# Nanobody variants against a MobB domain-containing protein

The binder covers a surface of helices and loops where acidic side chains lie beside hydrophobic ones. This surface belongs to a molybdopterin-guanine dinucleotide biosynthesis protein B (MobB) domain-containing protein from Paenibacillaceae, and the binder is a 117-residue nanobody (VHH).

Target sequence: MPTSIIQIVGFKNTGKTTLTAALVKQLAEAGCRVGTVKHDGHDFDIDHPGTDTWQHREAGAHKIAITSPHRTAIMEQRPTPLNELLQQFREMDWVIVEGFKQERYPKIVLIRKEEDEALVMQLEQVVAVASWYPVSFDGLPVFTVEDSAGMAAWIREERGKGAFVLEEPT

Starting binder: QLQLVESGGGLVQAGGSLRLSCTASGSVVLPGWFRQGPGKEREFVAVIQYNSGKSYYVDSVKGRFTISRDNAKNTLYLQMNSLKSEDTAVYYCAAARQEGYALTRYWGKGTRVTVSS

The predicted pose of the binder on its target:
């Protein structure tokens, strides 16, 4: 099957990382190969001061790779558009994207308070809502934020019907 | 193709009232209003759920604007009271239709509202 994509979006402190991690767990336990992409609106640092790759970066390297028998990391000193990042995940069964709410991939919208409900109305390709409280939306399934098993089952079922396909670039 | 046609825009004095209409050419869910002021990004104004009738408003219009619908006419309304100069914008009707597993959003071409001081 082609790679499937779903975004997890919402305002700050709505539980995006918790839900993303829970869905990764559910899908991986079901035998899926799962990738993730996260938008961070602030700078981040994954390397540690003093490591070999940290020293390469401090010396001015623009792209750094490190590999071992068990894992590989690649770091680039530039912003990368989401569509370009997703090309690196085509061998996965699923890619879960945390954030990038203005991007136009299928998405679950997390809401925590009534004001957040307007986000469901503003975004493109909303497929479901994950909510901290009882709520309904015309034409959309709604899950409680704790129901990661229900969400995972639902997205896998819809994938089986051809949903969430990550389209090839043309 | 679903079409949304707005009407009812115009020039009005601050403190006045205006009623916008939007007629849809077919069934929709989550109909609402957005606006774009001079030099600003388009912003959410109001939405009403078809089945529940529950409505949602941006804070700046709460208590002044009322969204409603007439299902027999397939028409959405925005009653705008106590208008302020900050409400000057092009007002867009928006609504969704379920197409497969996702909602597809459709937009009208907009109707201009100018609030003079």
């Amino acid at each position: 099957m082609p790679t499937s994509i779903i975004q997890i979006v919402g305002f700050k402190n709505t539980g995006k990382t918790t839900l993303t991690a829970a869905l990764v767990k559910q899908l991986a336990e079901a035998g899926c190969r799962v990738g993730t992409v996260k938008h961070d609106g602030h700078d981040f640092d994954i390397d540690h001061p003093g490591t070999d790759t940290w020293q390469h970066r401090e010396a001015g390297a623009h792209k750094i790779a490190i590999t071992s028998p068990h894992r590989t990391a690649i770091m680039e000193q530039r912003p990368t558009p989401l569509n370009e990042l997703l090309q690196q995940f085509r061998e996965m069964d699923w890619v879960i994207v945390e954030g990038f709410k203005q991007e136009r991939y299928p998405k679950i919208v997390l809401i925590r308070k009534e004001e957040d409900e307007a986000l469901v109305m503003q975004l493109e390709q909303v497929v479901a809502v994950a909510s901290w409280y009882p709520v309904s939306f015309d034409g959309l399934p709604v899950f409680t934020v704790e129901d990661s098993a229900g969400m995972a089952a639902w997205i896998r079922e819809e994938r089986g019907k051809g949903a969430f396909v990550l389209e090839e670039p043309t | 193709q679903l079409q949304l046609v707005e009407s009812g825009g115009g020039l009005v004095q601050a403190g006045g009232s205006l009623r916008l209409s939007c007629t849809a050419s077919g069934s929709v869910v989550l109909p609402g209003w957005f606006r774009q002021g001079p030099g600003k990004e388009r912003e959410f104004v109001a939405v009403i759920q078809y089945n529940s009738g529950k409505s949602y408003y941006v804070d700046s219009v709460k208590g002044r604007f009322t969204i409603s619908r007439d299902n027999a006419k397939n028409t959405l309304y925005l009653q705008m009271n106590s208008l302020k100069s900050e409400d000057t914008a092009v007002y867009y009707c928006a609504a969704a239709r379920q197409e497969g597993y996702a909602l597809t959003r459709y937009w009208g071409k907009g109707t201009r509202v100018t609030v003079s001081s």

All structures, and all calls of stronger, weaker or unchanged binding, are computed rather than measured. Numbering runs sequentially along each chain, with no antibody scheme. Residues mentioned up to position 105 are the binder's, and those from 106 onward are the target's. Each variant is built on and compared with the current lead, initially the starting binder.

1. Q49V and Y50W replace Gln49, which rests on target Phe137, and Tyr50, whose backbone hydrogen-bonds to Asp138. Predicted binding is diminished. The variant cannot be placed reliably on the target, so contacts offer no explanation.

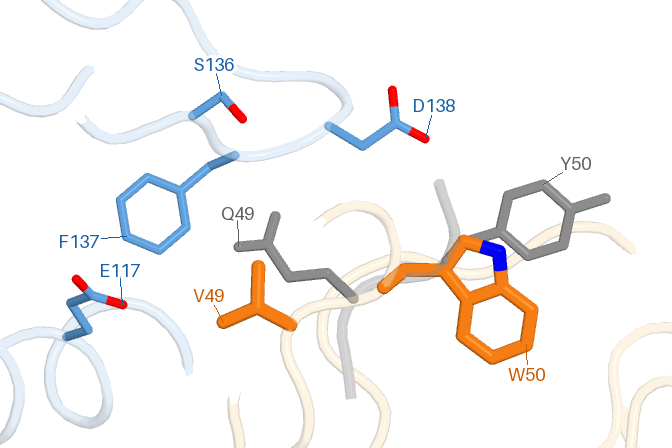
Q49V and Y50W near target Phe137 and Asp138, with old side chains gray, new ones orange and target residues blue. These views use one predicted model apiece and draw its polar contacts as dashes; the description keeps to bonds found in a majority of the models.

2. Q49Y changes the same glutamine, while Y101L replaces a tyrosine that touches target Pro106, Val127, Ala163 and Phe164 and hydrogen-bonds to the Phe164 backbone. Modelled binding moves downward. Tyr49 turns to Glu114 and Glu117, and Leu101 meets Val127, Glu158 and Phe164 without the hydrogen bond. Binder Asn51 also loses contacts with Asp138, which may contribute.

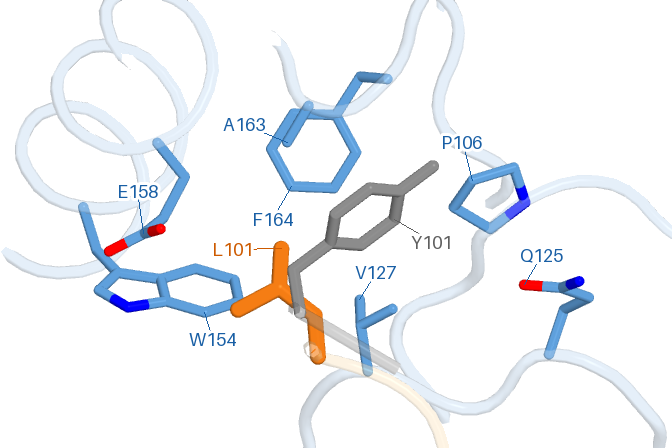
Y101L among target Pro106, Val127, Glu158 and Phe164.

3. V47W and Q49L alter residues lying against target Met121 and Phe137, respectively. The pair is expected to render the binder less potent at binding. No dependable pose emerges, so crowding by the tryptophan is only a guess.

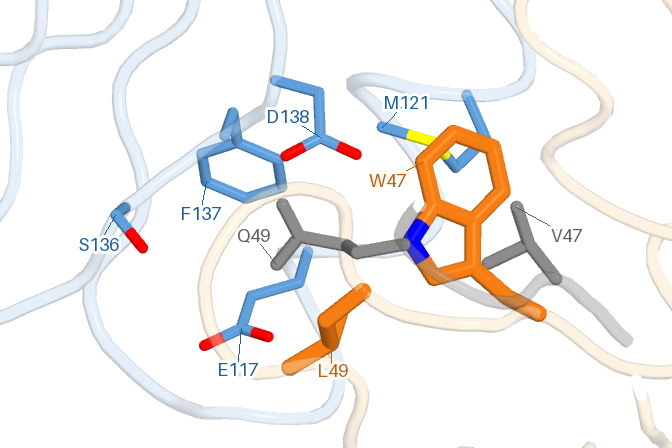
V47W and Q49L near target Met121 and Phe137, with the variant laid onto the earlier design's pose.

4. L30M replaces a leucine on target Met121, and Y101R the tyrosine beside Val127 and Phe164. The computed verdict is neutral, and the current lead stays. Met30 keeps the Met121 contact. Arg101 forms a salt bridge with Glu158, perhaps offset by the nearby positive charge of Lys161 and the loss of binder Leu103's backbone bond to Val126.

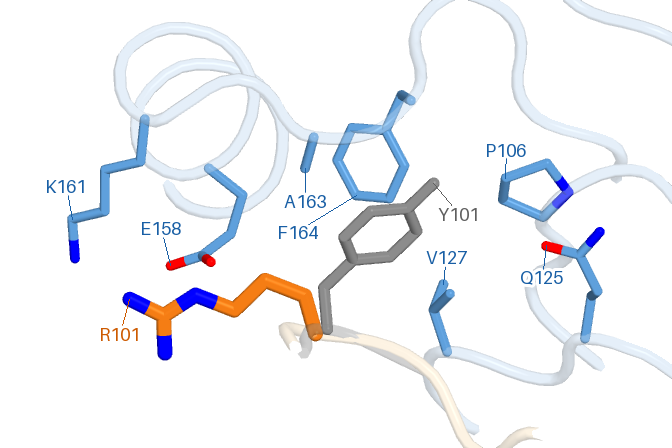
Y101R beside target Glu158, Lys161 and Ala163.

5. V47L and R105G change residues that both touch target Met121, with Arg105 also hydrogen-bonding to its backbone. This variant's predicted binding is reduced. Its placement is uncertain; glycine cannot supply arginine's side-chain bond, but either swap could be responsible.

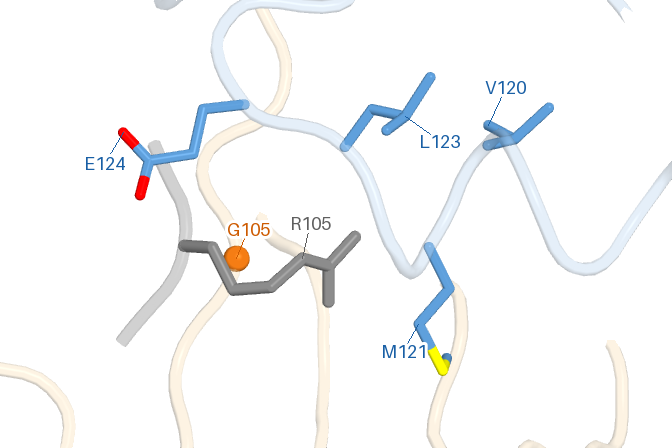
R105G near target Met121 and Glu124.

6. L30I alters the leucine on target Met121, and Y56R replaces a tyrosine that lies against Glu114 and hydrogen-bonds to Glu117. Per the model, binding moves neither up nor down, and neither swap is kept. Ile30 adds Phe137, and Arg56 pairs with both glutamates. Binder Lys54 loses its Glu114 salt bridge, so the arginine may largely be taking over an existing role.

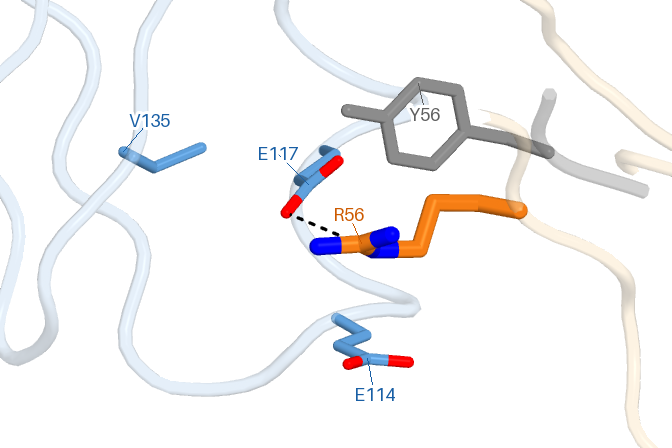
Y56R beside target Glu114 and Glu117.

7. Y56R, at the same glutamates, now accompanies L103I. Leu103 touches target Gly139 and Leu140 and bonds backbone to backbone with Val126. The binder is predicted to be about equally potent, leaving the current lead in place. Arg56 again gains salt bridges as Lys54 loses its own to Glu114. Ile103 retains Leu140 and the backbone pairing, which likely makes it a conservative substitute.

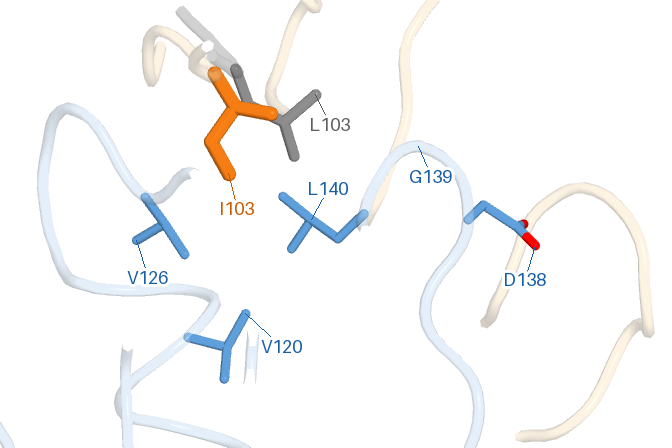
L103I among target Val126, Gly139 and Leu140.

8. Y56L replaces the tyrosine on target Glu114 and Glu117, and Q98M a glutamine that only grazes Gly139. The computed verdict is favorable, and this variant becomes the current lead. Leu56 rests on Glu117 without a hydrogen bond, Met98 settles on Gly139, and binder Ala102 gains Gln125. Closer nonpolar packing against the target's loop may help, though neither swap is tested alone.

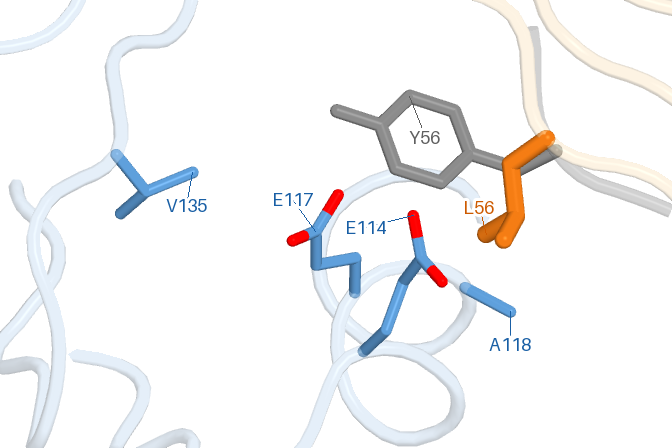
Y56L near target Glu114, Glu117 and Ala118.

9. P31M replaces a proline with no lasting target contact. Q49V removes a glutamine that, in the current lead, touches target Phe137 and hydrogen-bonds to the Ser136 and Asp138 backbones. Predicted binding is greatly enhanced, and both swaps carry forward. Met31 only brushes Met121, and Val49 keeps Phe137. Nearby, binder Val29, Leu30 and Val47 gain Phe137, Val120 and Ala118, respectively, while bonds to Asp138 disappear. The binder appears to reseat, trading polar contacts for hydrophobic burial.

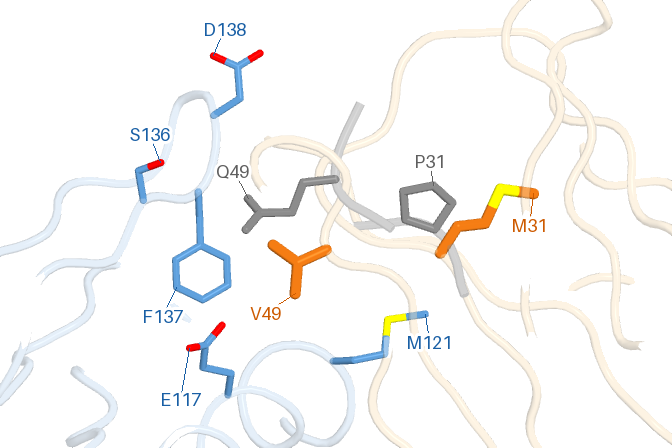
Q49V and P31M near target Met121, Phe137 and Asp138.

10. M98L changes the methionine now on target Gly139 and Leu140, and A102P the alanine on Gln125. Modelled binding falls relative to the current lead. Both new residues keep those partners, so the local contacts do not explain the drop. Proline may constrain the binder's loop unhelpfully.

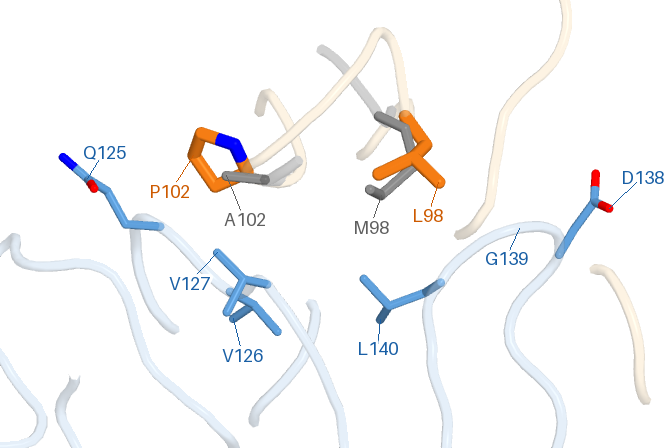
M98L and A102P beside target Gln125, Gly139 and Leu140.

11. L30K replaces the leucine against target Val120, Met121 and Phe137, while Y101F removes the hydroxyl from the tyrosine bonded to Phe164. The swaps are expected to make the binder far less potent. No trustworthy pose is found, but burying lysine's charge in a hydrophobic patch is a plausible cause.

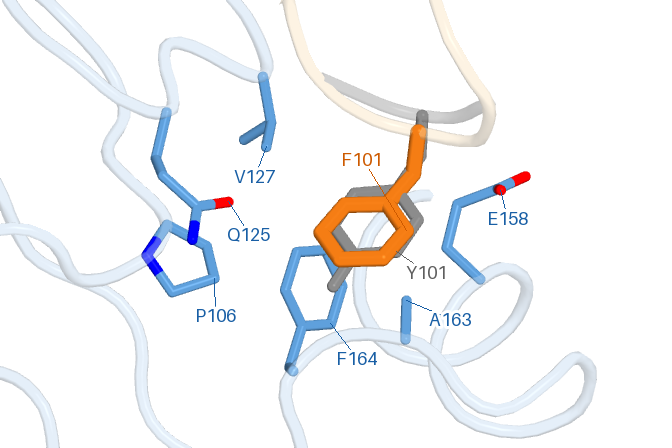
Y101F near target Pro106, Val127 and Phe164.

12. K54R changes the lysine salt-bridged to target Glu114 and Glu117, and A94P an alanine that just reaches Met121. The predicted verdict is strongly unfavorable. Arg54 holds only Glu114, and Pro94 sits against Met121. The lost Glu117 bridge may matter, as may putting proline, which lacks a backbone hydrogen-bond donor, into a framework strand.

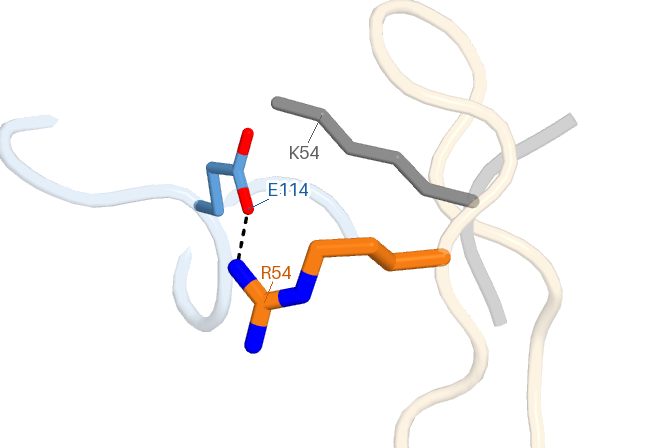
K54R beside target Glu114, with the old binder laid onto the new pose.

13. N51S replaces an asparagine hydrogen-bonded to target Ser136, and L56Y the leucine now touching Glu114, Glu117 and Ala118. Computed binding is preserved, and the current lead stands. Ser51 bonds to the Ser136 backbone, while Tyr56 bonds to Glu117 and the Glu114 backbone. These polar contacts may gain little over bonds to water.

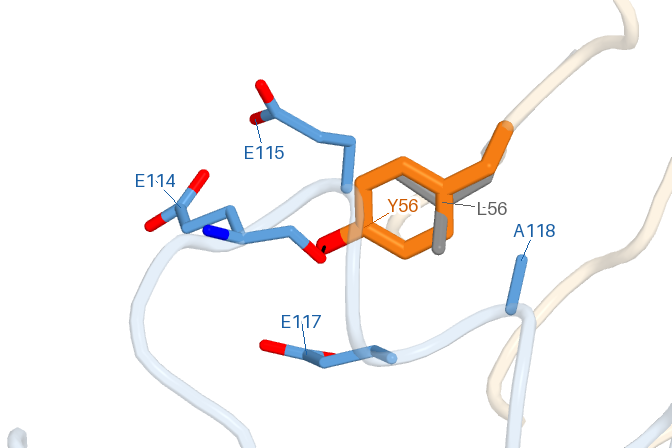
L56Y among target Glu114, Glu115, Glu117 and Ala118.

14. L56I alters the same leucine, and Y101A removes the ring lying on target Pro106, Val127, Ala163 and Phe164. Per the model, binding stays about level, and the swaps are not adopted. Ile56 covers Glu115, Glu117 and Ala118, whereas Ala101 scarcely reaches the target. The tyrosine seems to contribute less than its broad contact suggests.

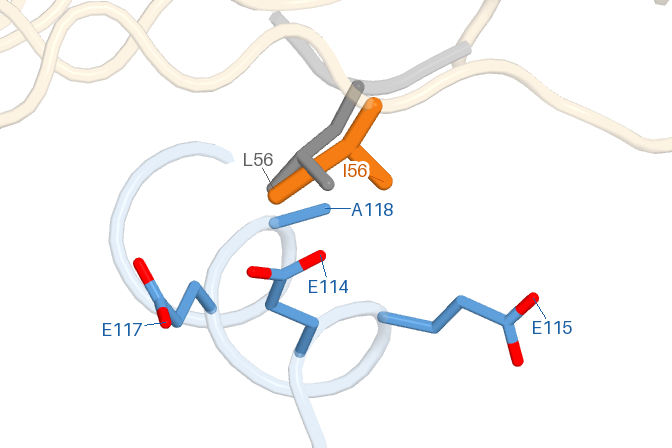
L56I beside target Glu115, Glu117 and Ala118.

15. K54E reverses the charge paired with target Glu114 and Glu117, and Y101F again alters the tyrosine bonded to Phe164. The binder is predicted to be much less potent. Glu54 sits close to Glu114, binder Leu56 loses Glu117 and Ala118, and Phe101 keeps only Ala163. Since alanine is tolerated at position 101, charge repulsion is the likelier cause, though it is not isolated.

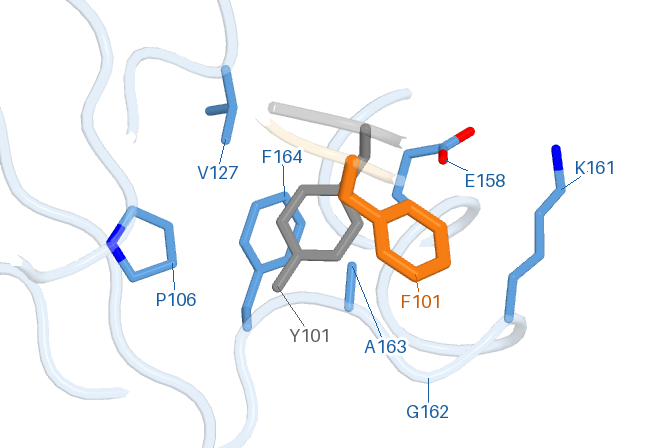
Y101F near target Val127, Ala163 and Phe164.

16. L30W and L103W enlarge two leucines, the first on target Val120, Met121 and Phe137, the second on Val126 and Leu140. The modelled verdict is heavily unfavorable. Trp30 retains only Met121, while Trp103 reaches Val120 and Phe137. Binder Val29, Phe34 and Val47 all lose contacts, suggesting that the large rings disrupt a close fit.

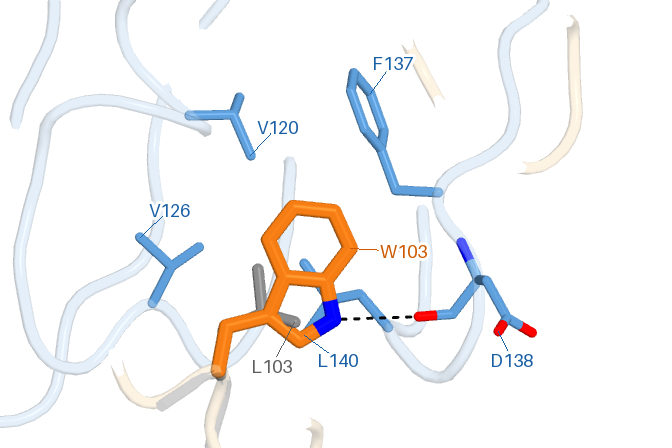
L103W among target Val120, Val126, Phe137 and Leu140.

17. V49Y replaces the valine on target Phe137, and L56I the leucine on Glu114, Glu117 and Ala118. Predicted binding is sharply diminished. Tyr49 keeps Phe137 and hydrogen-bonds to Glu117, while Ile56 touches only Glu117. The hydrophobic contacts gained by binder Val29, Leu30 and Val47 in variant 9 vanish. With Ile56 tolerated in variant 14, the tyrosine's bulk is the more probable cause.

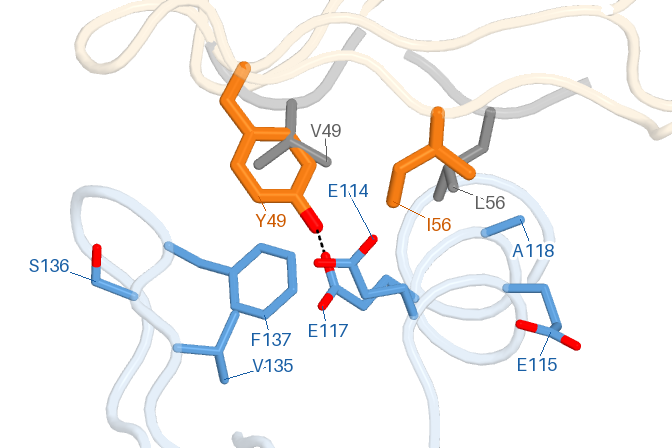
V49Y and L56I near target Glu117, Ala118 and Phe137.

The best design overall is variant 9, which carries P31M, Q49V, Y56L and Q98M. It is predicted to bind far better than the start, with a confidently modelled interface.

Final sequence: QLQLVESGGGLVQAGGSLRLSCTASGSVVLMGWFRQGPGKEREFVAVIVYNSGKSLYVDSVKGRFTISRDNAKNTLYLQMNSLKSEDTAVYYCAAARMEGYALTRYWGKGTRVTVSS

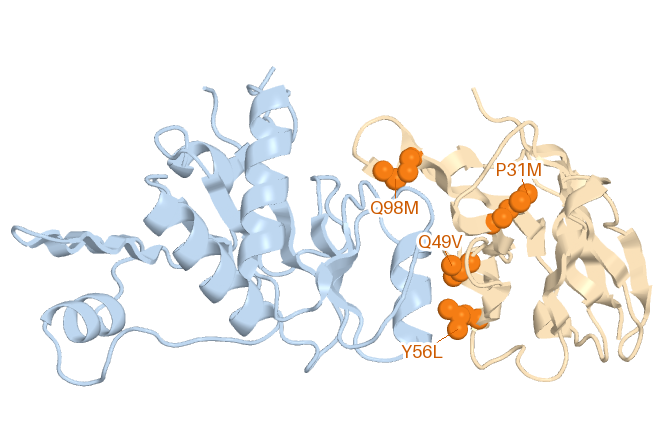
The final complex, with the target pale blue, the binder pale orange and side chains that differ from the start as orange spheres.

The predictions favor modestly sized hydrophobic side chains at binder positions 29, 30, 47 and 49, covering target Ala118, Val120, Met121 and Phe137, with binder Phe34 and Phe44 alongside. Methionines at 31 and 98 belong to the favored pairs of swaps, although their separate effects are unknown. An aliphatic residue at 103 suits target Leu140 while its backbone pairs with Val126. Around this core, binder Lys54 matches target Glu114 and Glu117, and binder Arg105 matches Glu124 and the nearby backbone. Positions 56 and 101 appear to accept varied chemistry.

The predictions disfavor variants that bring charge or large rings into the hydrophobic core, an acid to position 54, glycine to 105, or proline to 94 or 102. On this surface they favor a close nonpolar fit over extra hydrogen bonds.